Interviewer: The target is a glutaredoxin from a Halobacteriovoraceae bacterium, and the design is a 66-residue minibinder.

Target sequence: MKIELYYYDQCPFCQIVLRTIKMLHLENKIELKNTLKNPEYRDHHIKITKRSTVPCLYIDGNPLFESADISKWLEDHAEKIRSENGN

Starting design: GKAKRIFERRLREASKKDPEFGESAERHIKEQGVDRFFELVGDDDENAEIIARNMIAHFYIEYLLQ

This is the structural model for those sequences.
Amino acid sequence: MKIELYYYDQCPFCQIVLRTIKMLHLENKIELKNTLKNPEYRDHHIKITKRSTVPCLYIDGNPLFESADISKWLEDHAEKIRSENGN
Amino acid sequence: GKAKRIFERRLREASKKDPEFGESAERHIKEQGVDRFFELVGDDDENAEIIARNMIAHFYIEYLLQ
């Protein structure tokens, strides 16, 4: 399962998700894609979803919006995510 | 709480200086659940100013990038 978070640090909603990732010990399982530091990530995000809104969690390429929904999904799947190969 | 009051004041001041930014911010407030966000952070008075400033900065970033 490939999990990617599109975010930037100044976004308070993104900080909620980042805190959830840390609390669940998922830092090494989720690819972090900062859209301000790397504008190509923002361009890709818009191309796929027609929205620039962050945070957005891509789960095997499928976008999930809303920090509360993202955090809930991560909490519900944390054990499965942690048990997958961390390479 | 205190962060929400600071945010609303700063948003009002910024909107007077830049009405187009103000319109953009109001649209995003509804779309991104800003009121719920402030309900969840509650009364963290020690960080209220930082929380409010970060939300303003977030809306500026969204406005400038649209």
């Amino acid at each position: 399962m490939k999990i990617e978070l599109y975010y930037y640090d100044q976004c308070p909603f993104c900080q909620i998700v980042l805190r959830t990732i840390k609390m669940l010990h998922l830092e090494n399982k989720i690819e972090l894609k900062n859209t301000l530091k790397n504008p190509e990530y923002r361009d890709h995000h818009i191309k796929i979803t027609k929205r620039s809104t962050v945070p957005c969690l891509y789960i095997d390429g499928n976008p999930l919006f809303e920090s509360a929904d993202i955090s809930k999904w991560l909490e519900d799947h944390a054990e499965k995510i942690r048990s997958e190969n961390g390479n | 709480g205190k962060a929400k009051r600071i945010f609303e004041r700063r948003l009002r001041e910024a909107s007077k200086k830049d009405p187009e930014f103000g319109e953009s911010a109001e649209r995003h407030i509804k779309e991104q659940g800003v009121d719920r966000f402030f309900e969840l952070v509650g009364d963290d008075d020690e960080n209220a100013e930082i929380i409010a400033r970060n939300m303003i900065a977030h809306f500026y970033i969204e406005y400038l990038l649209q």

How does it sit?

Designer: The binder's Q32, V34, F37 and M55 gather around target F13, with F37 also reaching P12 and I16. Its fourth helix lays H58, I61, E62 and L65 along a patch that includes target Y8, L36 and R42. All structures and binding effects here are computed, not measured.

Interviewer: Take H to F at position 58 with L to K at position 65. Binder H58 hydrogen-bonds to target Y8 and rests on C11, P12 and F13, while L65 meets target R42. Any binding penalty?

Designer: Yes, a predicted penalty, so neither edit stays. No reliable pose emerges. Lysine might repel target R42, but the pair can't separate the two effects.

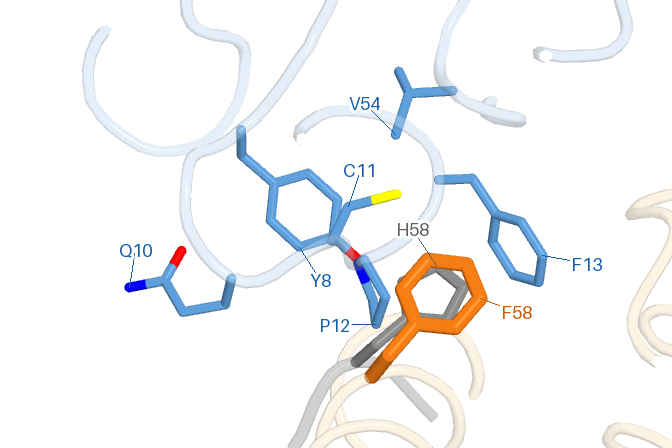
H to F at position 58 near target Y8, C11, P12 and F13, with the old side chain gray, the new one orange and target residues blue. Each close-up shows one of several predicted models, with close polar atoms joined by dashes; the text counts only contacts that most of the models share.

Interviewer: Consider L to E at position 65 with Q to Y at position 66. Binder L65 has packing and a backbone hydrogen bond with target R42, which Q66 only grazes. Is the target held more firmly?

Designer: Less firmly, by prediction, and both are dropped. Glutamate could in principle pair with arginine, but the placement is too uncertain to show that or explain the loss.

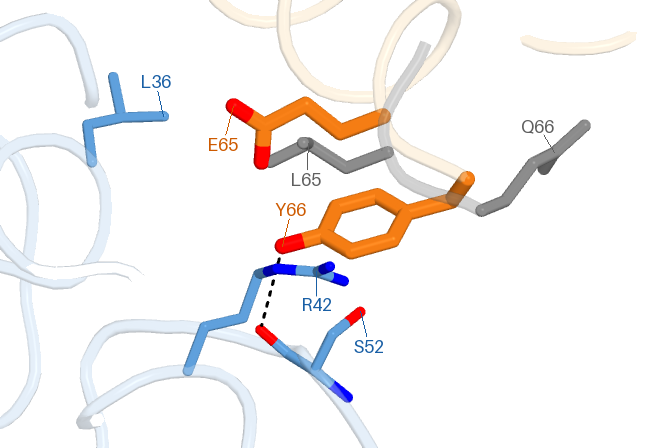
L to E at position 65 and Q to Y at position 66, with target L36 and R42.

Interviewer: Is binding gained or reduced with Q to R at position 32, where the binder's glutamine leans on target F13?

Designer: Gained, in the model, and this becomes the baseline. Arginine keeps the F13 contact and hydrogen-bonds to the backbone of target V54. Its longer reach probably lets it do both.

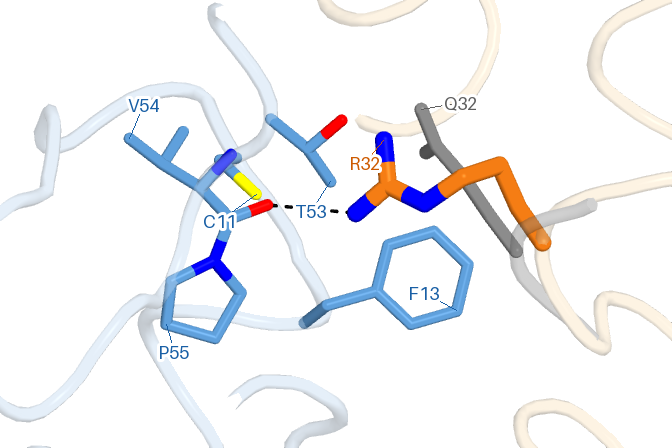
Q to R at position 32, with target F13, T53 and V54.

Interviewer: Binder E62 hydrogen-bonds to target Y8. With E to R at position 62, is binding tighter or looser?

Designer: Looser, as predicted, so glutamate stays. The candidate has no dependable pose. Arginine's side chain can't accept a hydrogen bond from a tyrosine hydroxyl, which may be the trouble.

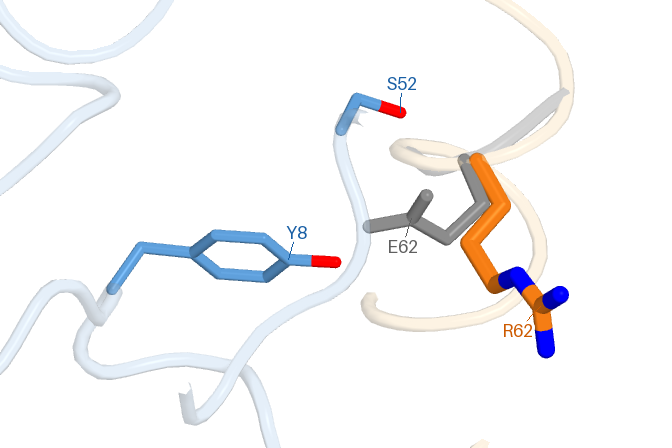
E to R at position 62, with target Y8 and S52.

Interviewer: Try N to T at position 54 with H to Q at position 58. Binder N54 brushes target Q10 and P12, while H58 bonds to Y8 and covers C11 through F13. Stronger or weaker?

Designer: Much weaker, in the prediction, and both are discarded. The complex is left unresolved. Losing a flat ring against the target could matter, though threonine, a poor helix former, may contribute.

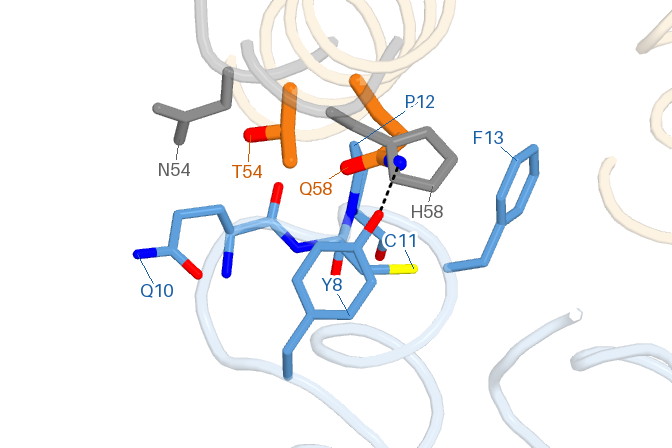
N to T at position 54 and H to Q at position 58, with target Y8 and Q10 through F13.

Interviewer: What's the verdict on I to V at position 61? The binder's isoleucine nestles against target Y8, Q10 and L36.

Designer: Unfavourable, with weaker predicted binding, so isoleucine stays. The model can't place this candidate with confidence. Valine is one carbon smaller and may underfill that space.

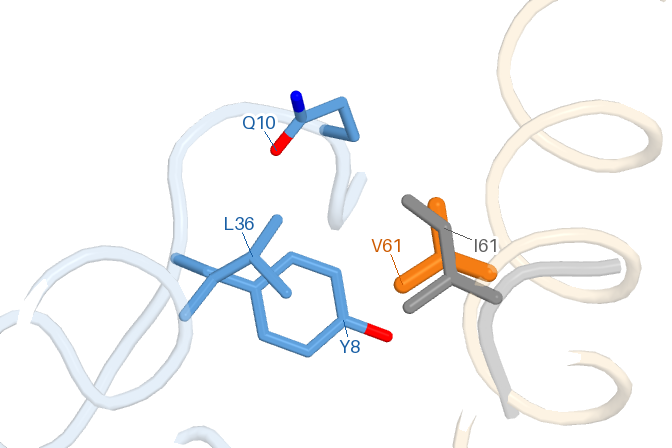
I to V at position 61, with target Y8, Q10 and L36.

Interviewer: Any penalty from R to Y at position 32, where the binder's arginine touches target F13 and bonds to V54's backbone?

Designer: None predicted, and no bonus either, so the baseline keeps arginine. Tyrosine lacks the hydrogen bond but lies against target F13 and T53. The extra packing seems to compensate.

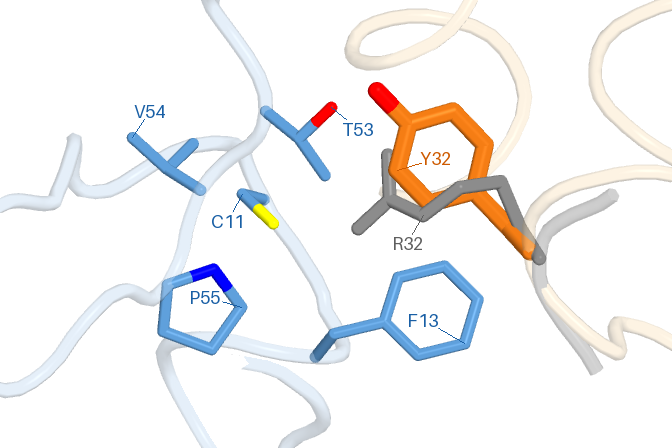
R to Y at position 32, with target F13, T53 and V54.

Interviewer: Does H to F at position 58, by itself, hold the target more firmly? The binder's histidine bonds to target Y8 and contacts C11, P12 and F13.

Designer: Yes, more firmly, as modelled, and it's adopted. Phenylalanine gives up the hydrogen bond but packs against all four, suggesting this largely nonpolar patch prefers a hydrophobic ring. That casts suspicion on K65 in the first candidate, although the baseline has since changed.

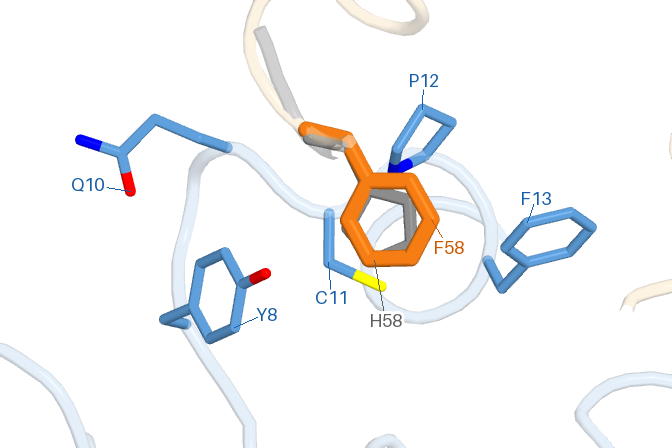
H to F at position 58, with target Y8, C11, P12 and F13.

Interviewer: Now G to D at position 33 with F to D at position 37. Binder G33 skims target F13, and F37 covers P12, F13 and I16. Is binding gained or reduced?

Designer: Reduced, by prediction, and neither is kept. Binder D33 makes a backbone hydrogen bond to target E66. D37 touches F13 and bonds to S67, but sits near E66's like charge. Elsewhere, binder R36 forms a salt bridge with target D69, binder L40 meets target I16 and A68, and binder I61 loses target L36. The new contacts apparently can't offset the lost packing and the repulsion.

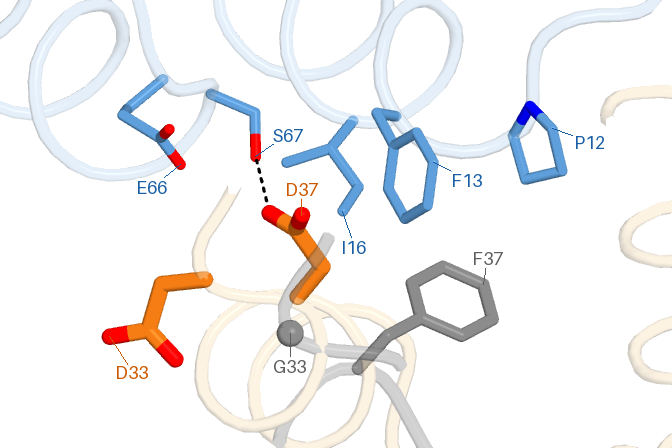
G to D at position 33 and F to D at position 37, with target P12, F13, I16, E66 and S67.

Interviewer: Take D to E at position 43 with N to A at position 54. Binder D43 has no lasting target contact, and N54 just brushes target Q10 and P12. Tighter or looser?

Designer: Tighter, the model predicts, and both join the baseline. The contacts are essentially unchanged, so they don't explain it. Alanine may steady the helix, but neither edit can be credited alone.

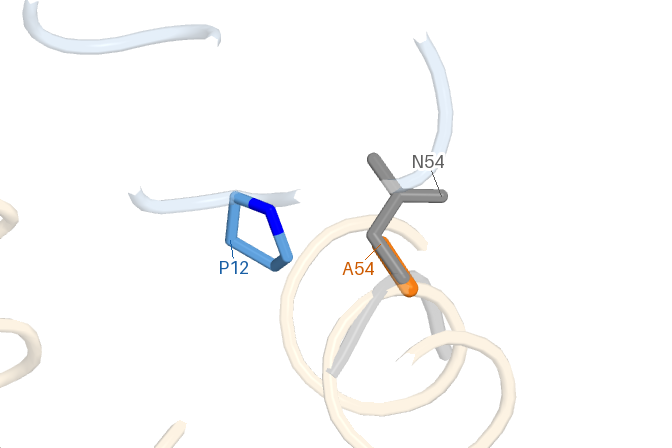
N to A at position 54, with target P12.

Interviewer: Suppose H to I at position 28 and L to Q at position 65. Binder H28 makes no regular target contact, while L65 now touches target L36 as well as R42. Stronger or weaker?

Designer: Predicted stronger, and both carry forward. Binder I28 doesn't engage the target either. Q65 loses L36 but retains the packing and backbone hydrogen bond with R42. A neutral polar side chain may suit that spot, though the gain could come from either edit.

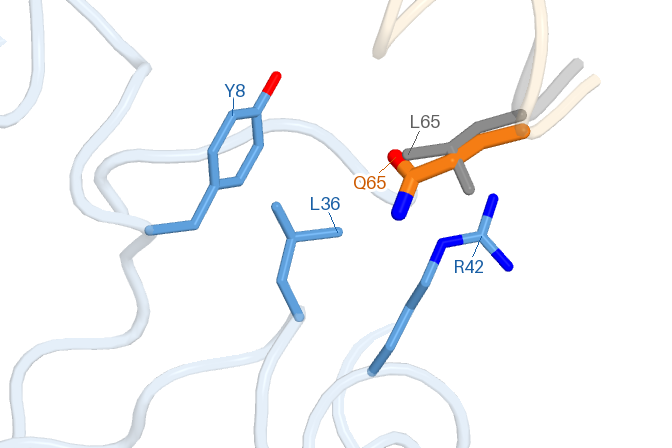
L to Q at position 65, with target Y8, L36 and R42.

Interviewer: What's the verdict on R to S at position 32 with F to G at position 58? Binder R32 engages target F13 and V54, and F58 spans Y8 and C11 through F13.

Designer: Very unfavourable, with far weaker predicted binding, so the baseline stands. No credible pose results. Both edits probably strip packing from target F13, and glycine may also loosen the helix.

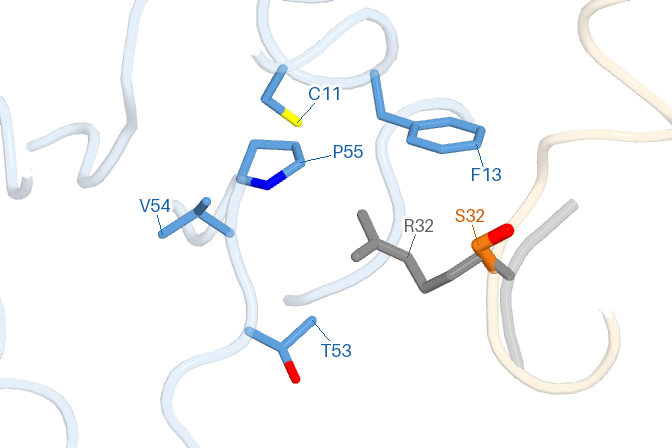
R to S at position 32, laid onto the earlier design's pose, with target F13, T53 and V54.

Interviewer: Any penalty from E to D at position 62, where the binder's glutamate hydrogen-bonds to target Y8?

Designer: Yes, a large predicted one, and glutamate stays. Aspartate hardly reaches Y8, and the bond is gone. The charge is the same, so side-chain length appears to matter.

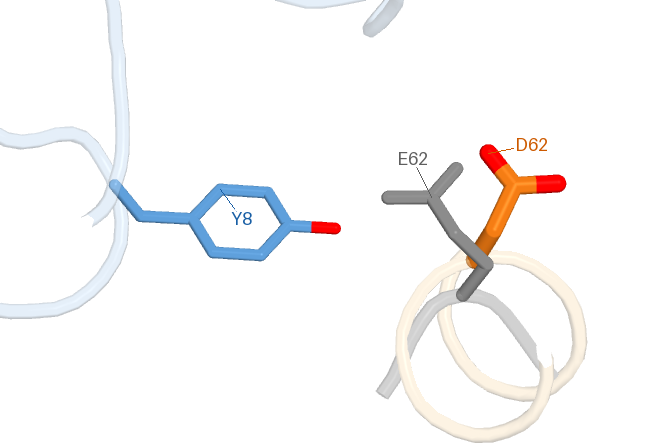
E to D at position 62, with target Y8.

Interviewer: Consider F to K at position 58 with I to L at position 61. Binder F58 covers target Y8 and C11 through F13, and I61 meets Y8, Q10 and L36. Is the hold firmer?

Designer: No, it's expected to be far less firm, and both are dropped. The pose is uncertain. Either a charge on the nonpolar patch or leucine's different branching could be responsible.

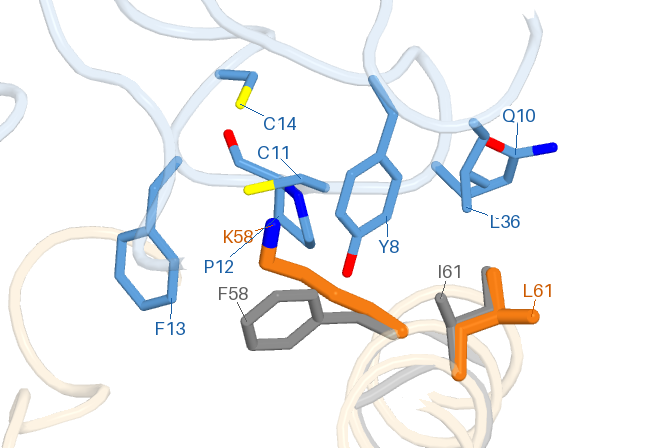
F to K at position 58 and I to L at position 61, laid onto the earlier design's pose, with target Y8, Q10 through F13 and L36.

Interviewer: And F to K at position 58 alone, replacing that same ring on target Y8 and C11 through F13? Gained or reduced?

Designer: Greatly reduced, by prediction, so phenylalanine stays. Again there's no trustworthy pose. Lysine suffices for a large loss, probably by swapping flat packing for a flexible, charged chain. Leucine's own effect at position 61 remains unknown.

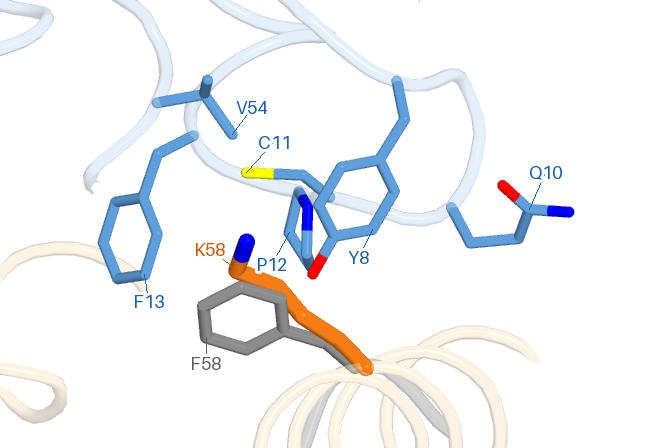
F to K at position 58, laid onto the earlier design's pose, with target Y8, C11, P12 and F13.

Interviewer: Next, R to L at position 32 with V to A at position 34. Binder R32 contacts target F13 and bonds to V54, while V34 now only grazes F13. Tighter or looser?

Designer: Much looser, as computed, and neither is kept. Binder L32 retains F13 but loses the hydrogen bond, A34 still grazes F13, and binder L40 picks up target I16. Tyrosine managed without that bond, so its loss is unlikely to be the whole explanation. Leucine's missing contact with target T53, or the smaller alanine, may contribute.

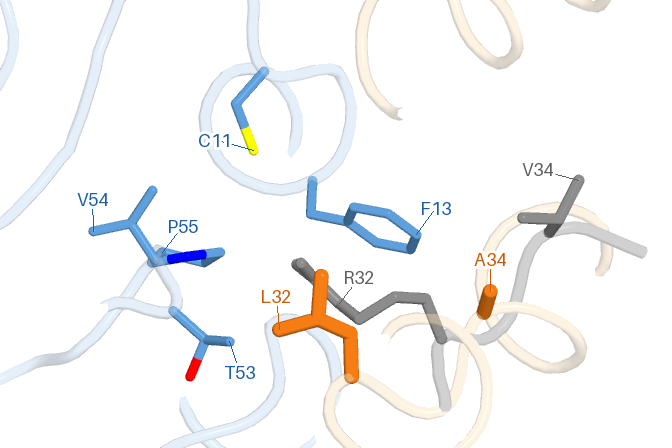
R to L at position 32 and V to A at position 34, with target F13, T53 and V54.

Interviewer: With I to E at position 50 and F to L at position 59, is it stronger or weaker? Neither binder residue has a consistent target contact.

Designer: Stronger, in the prediction, and both are adopted. The new residues don't engage the target either, so contacts can't explain the gain. An effect on the binder's own fold is possible.

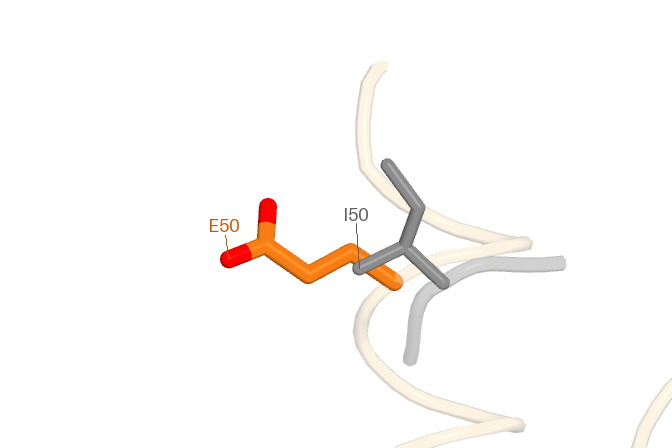
I to E at position 50, with no target residue close enough to be drawn.

Interviewer: Which design is best overall?

Designer: That last candidate. It has a confidently modelled interface and is predicted to bind far better than the start. It carries I28, R32, E43, E50, A54, F58, L59 and Q65.

Final design: GKAKRIFERRLREASKKDPEFGESAERIIKERGVDRFFELVGEDDENAEEIARAMIAFLYIEYLQQ

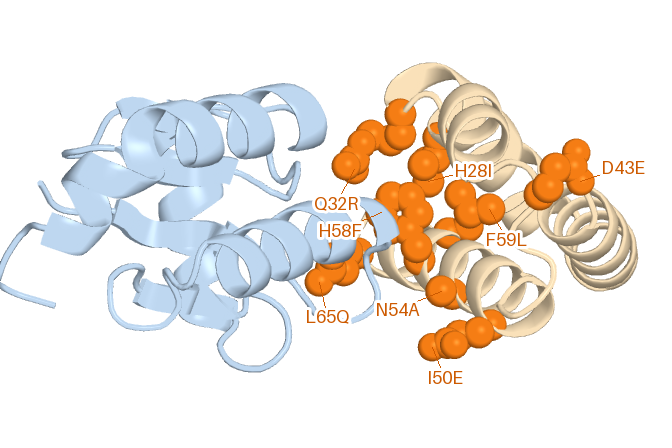
The whole final complex, with the target pale blue, the binder pale orange and side chains that differ from the start as orange spheres.

Interviewer: What does this target want from a binder?

Designer: The predictions favor hydrophobic cover over target P12 and F13 from binder F37, M55 and F58, with the ring at position 58 also reaching Y8 and C11. At binder position 32, they favor a large side chain that spans from target F13 to T53 or V54, as arginine and tyrosine do. Along the fourth helix, they favor I61 against target Y8, Q10 and L36, E62 bonding to Y8, and a neutral residue such as Q65 beside target R42.

They argue against lysine at binder position 58, shortening 61 or 62, and reversing the charge at 62. More tentatively, since the evidence comes from paired edits, they disfavor aspartate at 37, smaller residues at 32, glutamine or glycine at 58, and either charge at 65.